A phenylalanine on a helix, with nonpolar neighbors beside it and arginines and lysines around them, marks this site on the bacterial ribonuclease VapC. The binder is a nanobody, and both chains are numbered sequentially rather than by an antibody scheme. All structures and effects here are predictions, and real binding may differ.

Target sequence: MKDKVLVDTPVWIEFFRGGNDPVSASLKPLLVRNSAAVSGIVVTELYRGAKGERELRFLMKFLEAVDYIKTDEEVYNKAGSMGHNLSKQGIHIGAVDLIIAQTALEHRMSLYSLDRHFERIAEHYPLKLFQ

Starting nanobody: QVQLVEYGGGSVQAGGYLRLSCVASGSVSRYNMRGWYRQAPGKERELVASIDDVGVTVYADSVKGRFTISRDNAKNTVYLQMNSLKPEDTAVYYCAAYRLLTDDDDYWGQGTQVTVSS

Predicted structure:
């Protein structure tokens, strides 16, 4: 089995905006190998951000081919516990980012994001960050 | 600036075929979306098909299975293969180039007439 990479919203946005930037160059090989994955919260953020029906239809068509990672009750519970534990150490992570990080942890996936908050999580949990 | 030039329009009998092409030139590097739209007299311009730079396609329901969009990135060219043409396909066909998730304006060709007679 090939390792999967859970891809966060900012990476998708930079990829869809077009072209030849370093983010697109790193994501395209993952798409070709069928190694990119998306979670439900990320899909929600992408569709909500679409500027019209043309964009929404394209995003929906594109993501049909991307592995969809379901988030179950255990992931939500663990994400909440992780957030509680991190806050005791002065680290305050929003719920969406906690759920994304915990989804990656639960499925033993690397997480590809541009948000440095995940580096803080990785200091305390075995979260793998895609370079 | 992006410029788009369409080729391949014309008149055919119902059941026939045509192939449209659209050549893009200018500052095209971030304009990764290509599309074909059409406008019949008295109707709004509508999407026919779109394609991104990695080959993901969207089709209007009315053309699925009959039309195929493709692109050659080395030539900055997008194609529309139109098979099993119907009189209802009669329209001016426009090529578009655009970006997703930005405020940038779309670029449009001048259009090419496709006429399908019964």
């Amino acid at each position: 089995m090939k390792d999967k990479v859970l891809v966060d919203t900012p990476v998708w946005i930079e990829f869809f905006r077009g072209g030849n930037d370093p983010v697109s160059a790193s994501l395209k090989p993952l798409l070709v190998r069928n190694s990119a994955a998306v979670s439900g919260i990320v899909v929600t953020e992408l569709y909500r951000g679409a500027k019209g029906e043309r964009e929404l239809r394209f995003l929906m068509k594109f993501l049909e081919a991307v592995d969809y990672i379901k988030t179950d009750e255990e992931v939500y519970n663990k994400a909440g516990s992780m957030g509680h534990n991190l806050s005791k150490q002065g680290i305050h992570i929003g719920a969406v980012d906690l759920i994304i990080a915990q989804t990656a942890l639960e499925h033993r996936m690397s997480l590809y994001s541009l948000d440095r908050h995940f580096e803080r999580i990785a200091e305390h949990y075995p979260l793998k960050l895609f370079q | 600036q992006v410029q788009l030039v369409e080729y391949g329009g014309g008149s055919v009998q119902a059941g026939g075929y045509l192939r449209l092409s659209c050549v893009a030139s200018g500052s095209v590097s971030r304009y990764n979306m290509r599309g074909w739209y059409r406008q019949a007299p008295g109707k709004e311009r509508e999407l026919v098909a779109s394609i991104d730079d990695v080959g993901v396609t969207v089709y209007a329901d009315s053309v699925k299975g009959r039309f195929t969009i493709s692109r050659d990135n080395a030539k900055n060219t997008v194609y529309l293969q139109m098979n099993s043409l119907k009189p209802e396909d009669t329209a001016v066909y426009y090529c578009a180039a655009y970006r997703l998730l930005t405020d940038d304006d779309d670029y449009w060709g001048q259009g090419t007439q496709v006429t399908v007679s019964s």

At the outset, the nanobody's CDR1 and CDR2 gather around target F58, while CDR3 lays L100 and L101 against target F16. Binder D53, D103 and D106 form salt bridges with target K28, K51 and R54, respectively. Each design alters the parent sequence, meaning the best nanobody so far.

The first design changes M to V at position 33 and L to I at position 101, and the modelled interaction gets much weaker. In the parent, M33 rests on target F58 and L101 on target I13 and F16. Beta-branched replacements may fit poorly, but no reliable pose emerges to show it.

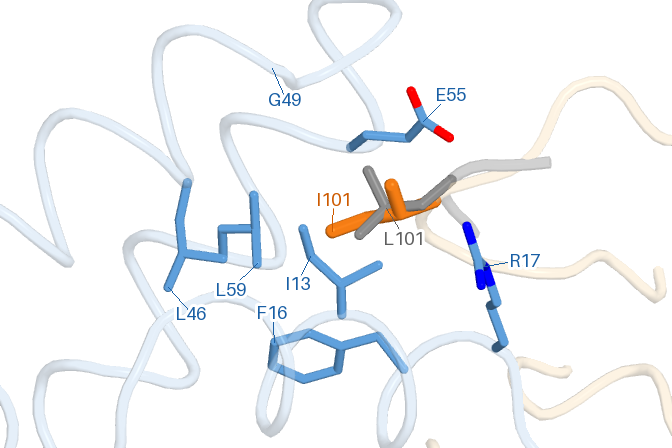
L to I at position 101, with the old side chain gray, the new one orange, and target residues including I13, F16 and L46 blue. Here and below, any dashes link polar atoms that lie close in one sampled model; the text follows the consensus of the predictions, so the two can differ.

Changing Y to W at position 98 and D to L at position 106 is strongly disfavored by the calculation. Both original CDR3 residues engage target R54, one by packing and one by charge. Leucine cannot keep the salt bridge, a plausible cost, though the new pose is uncertain.

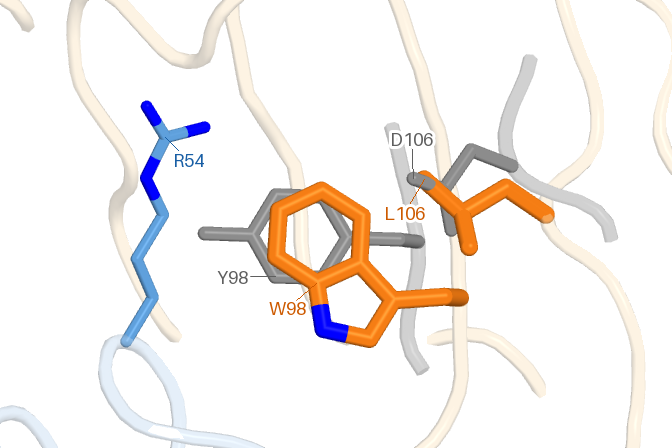
Y to W at position 98 and D to L at position 106, beside target R54.

With V to F at position 56 and R to W at position 99, the nanobody is predicted to bind far more weakly. Binder V56 nestles among target F58, K61 and F62, and binder R99 hydrogen bonds to the target's R17 backbone. The rings may be too bulky, but the model cannot place this design reliably.

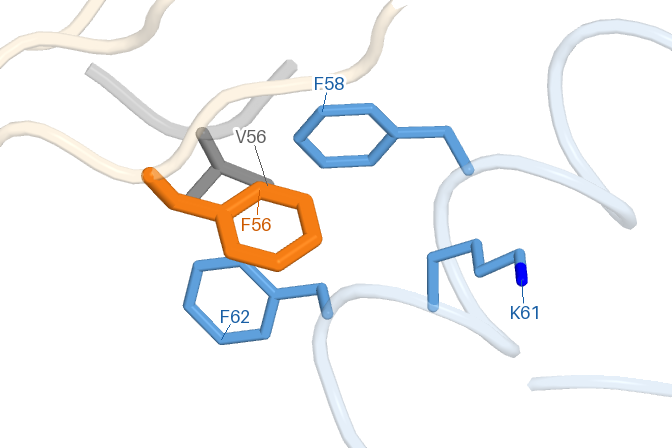
V to F at position 56, with target F58, K61 and F62.

A change of D to N at position 52 makes the modelled interaction much stronger. Either side chain lies against target F58, and binder R99 gains a hydrogen bond to the target's G18 backbone. A neutral amide is probably cheaper to bury against an aromatic ring than a carboxylate. This becomes the parent sequence.

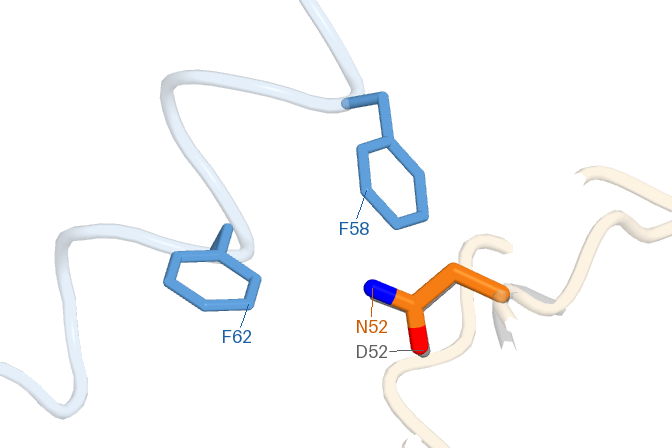
D to N at position 52, with target F58 and F62.

Next, L to F at position 100 is heavily disfavored. The ring keeps leucine's contacts with target F16, E55 and F58 and reaches target L59, but binder D53 loses its salt bridge and binder R99 its new hydrogen bond. The extra bulk seems to unsettle the neighboring polar contacts.

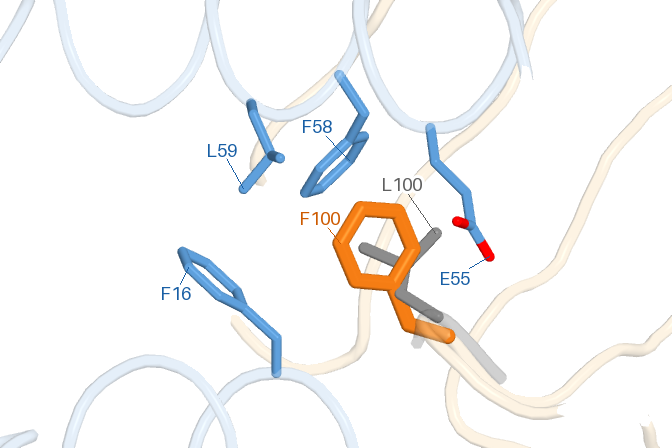
L to F at position 100, among target F16, E55, F58 and L59.

Predicted binding falls sharply with D to N at position 53 and L to I at position 100. One change removes the charge facing target K28, and the other reshapes the side chain against target F16 and F58. Without a trustworthy pose, their effects cannot be separated.

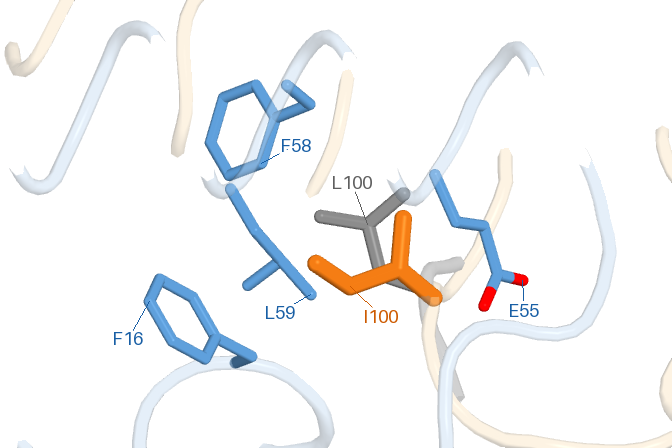
L to I at position 100, among target F16, E55, F58 and L59.

The design with N to P at position 32 and L to F at position 101 is predicted to bind more tightly. In CDR1, proline settles against target R17 and G18, which asparagine only grazed. Binder F101 keeps leucine's packing and backbone hydrogen bonds while extending to target L46, G49 and L59, suggesting a hydrophobic pocket with room to spare. Either change could account for the gain, and both are carried forward.

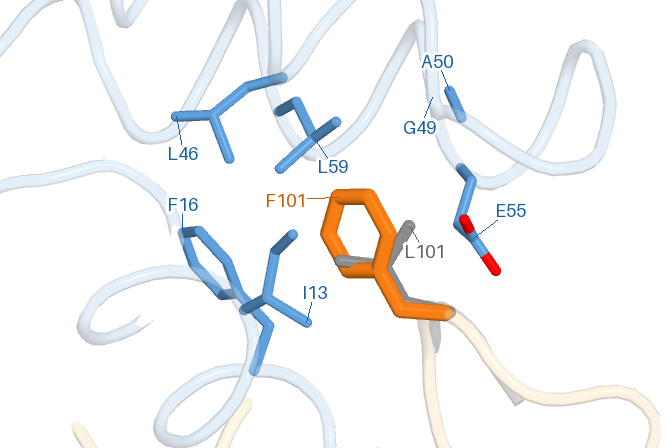
L to F at position 101, with target residues including I13, F16, L46, G49 and L59.

Combining R to E at position 99 with L to F at position 100 greatly weakens the modelled interaction. Glutamate trades hydrogen bonds to the target backbone for a salt bridge with target R17, but the nanobody shifts and its N52 leaves target F58. The phenylalanine, already costly alone, may be explanation enough.

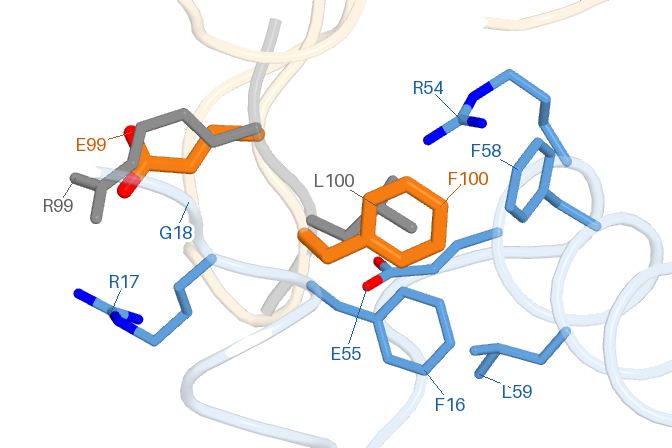
R to E at position 99 and L to F at position 100, near target F16, R17 and F58.

Pairing L to F at position 100 with T to Y at position 102 is also strongly disfavored. Tyrosine touches target R17 as threonine did, while the pose moves and binder P32 loses its packing. Again the ring at position 100 is the likely culprit.

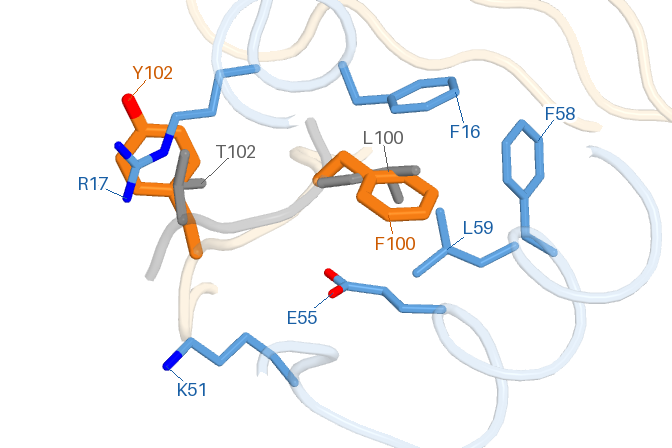
L to F at position 100 and T to Y at position 102, near target F16, R17, K51 and F58.

After D to E at position 104 and D to P at position 105, predicted binding is much weaker. Neither position holds the target steadily, before or after, yet binder P32 and R99 lose contacts with target R17. Direct contacts do not explain this, though proline may distort CDR3.

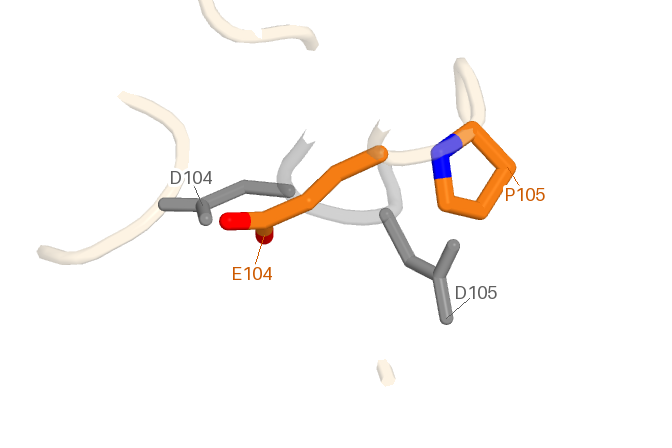
D to E at position 104 and D to P at position 105, with no target residue near enough to draw.

The calculation favors Y to F at position 59 together with R to A at position 99. Binder position 59 keeps its backbone hydrogen bond to target R57. Alanine gives up arginine's hydrogen bonds but still touches target R17, while binder L100 gains a main-chain hydrogen bond with target F16 and contact with target L59. Perhaps the smaller residue lets CDR3 seat more closely, though neither change is tested alone. Both join the parent sequence.

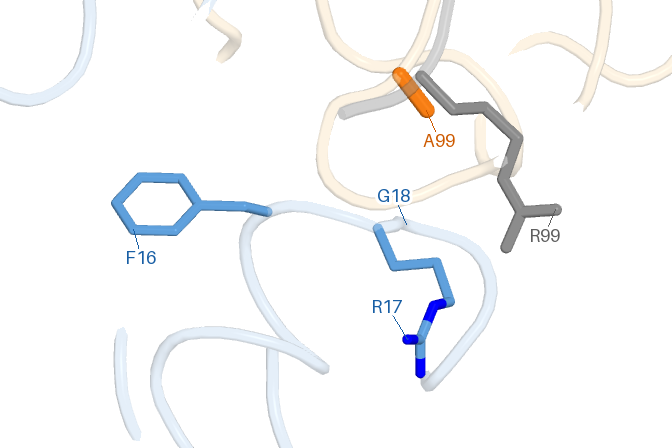
R to A at position 99, beside target F16, R17 and G18.

With M to R at position 33 and T to Q at position 102, the modelled interaction gets weaker. Arginine still meets target F58 and glutamine reaches target R17, but the pose shifts and the salt bridge to target K28 breaks. As at binder position 52, charge may be unwelcome beside the target's ring.

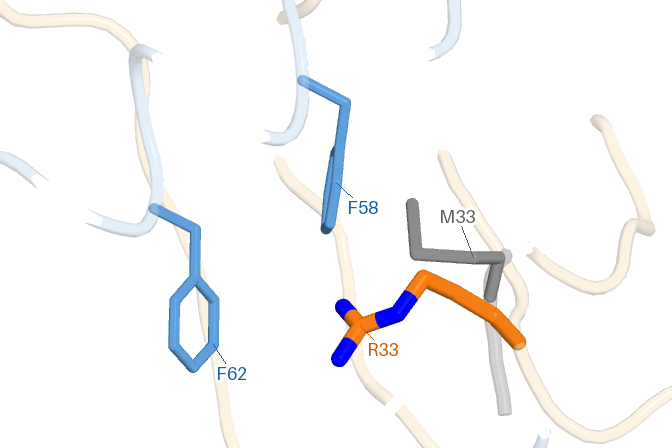
M to R at position 33, with target F58 and F62.

A design carrying V to I at position 54 and Y to L at position 98 is predicted to bind far more weakly. Isoleucine adds target F62 to valine's contacts with target F15 and K28, and leucine stays against target R54. However, the framework's Y37 loses its hydrogen bond to that arginine and binder V58 leaves target F58, so the new shapes may disturb their neighbors.

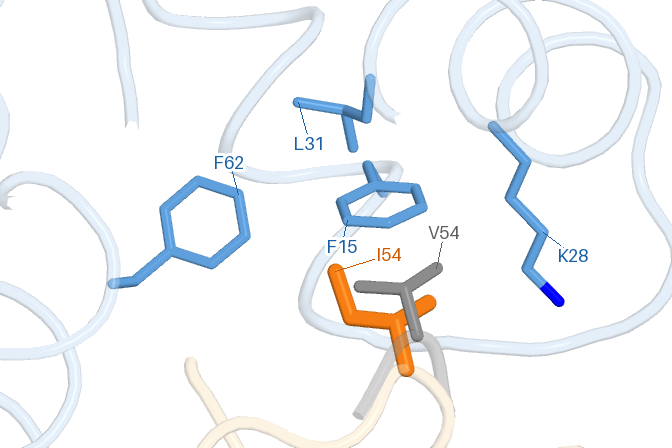
V to I at position 54, among target F15, K28, L31 and F62.

Changing S to L at position 29 leaves predicted binding about the same, and the parent sequence stands. A main-chain hydrogen bond with target G19 disappears, suggesting that this CDR1 contact contributes little.

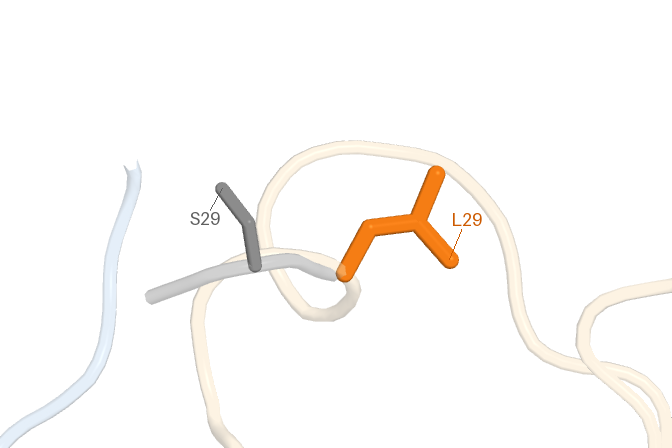
S to L at position 29, with the old binder laid onto the new pose and no target residue near enough to draw.

The calculation is similarly indifferent to D to G at position 103, which is not kept. The salt bridge with target K51 goes, perhaps offset as binder F101 meets target A50 and binder T102 meets target R17.

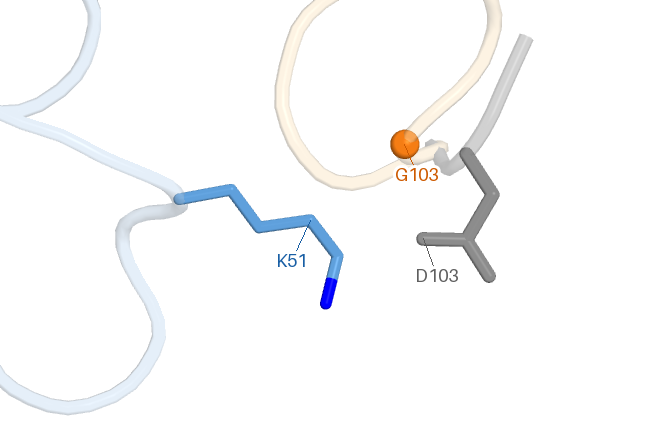
D to G at position 103, beside target K51.

On its own, D to N at position 53 makes the modelled interaction much weaker. The salt bridge to target K28 is lost, asparagine merely brushes target G18 and G19, and the nanobody shifts, pulling its V56 off target F58. This charge appears to hold CDR2 in register.

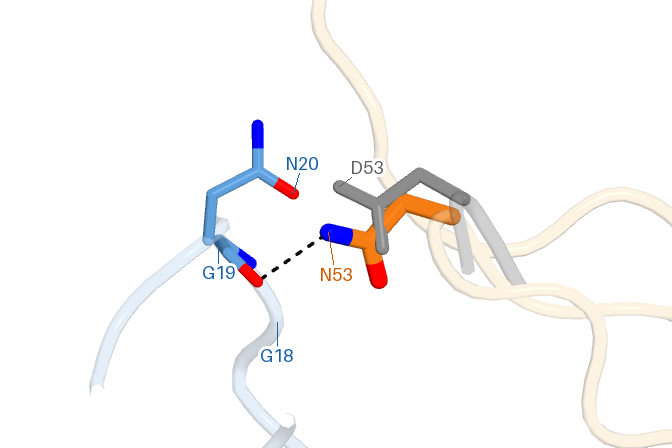
D to N at position 53, with the old binder laid onto the new pose, near target G18, G19 and N20.

The best design carries P32, N52, F59, A99 and F101, has a confidently modelled interface, and is predicted to bind far more tightly than the start.

Final nanobody: QVQLVEYGGGSVQAGGYLRLSCVASGSVSRYPMRGWYRQAPGKERELVASINDVGVTVFADSVKGRFTISRDNAKNTVYLQMNSLKPEDTAVYYCAAYALFTDDDDYWGQGTQVTVSS

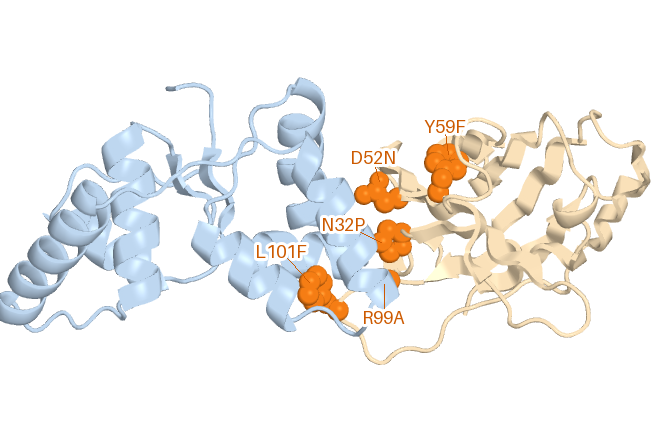
The final complex, with the target pale blue, the binder pale orange and the changed side chains as orange spheres.

For this target, the predictions favor uncharged side chains around its F58, supplied by binder M33, N52, V56 and V58, with the clearest evidence at position 52. In CDR3 they favor leucine at 100 and, as parts of paired changes, phenylalanine at 101 and alanine at 99. They also favor aspartate at binder position 53 facing target K28, and keeping binder Y37, Y98 and D106 around target R54, whereas binder positions 29 and 103 look tolerant. The things to avoid are phenylalanine at 100, neutralizing 53 and, less certainly, charge at 33, bulk at 56 or proline at 105.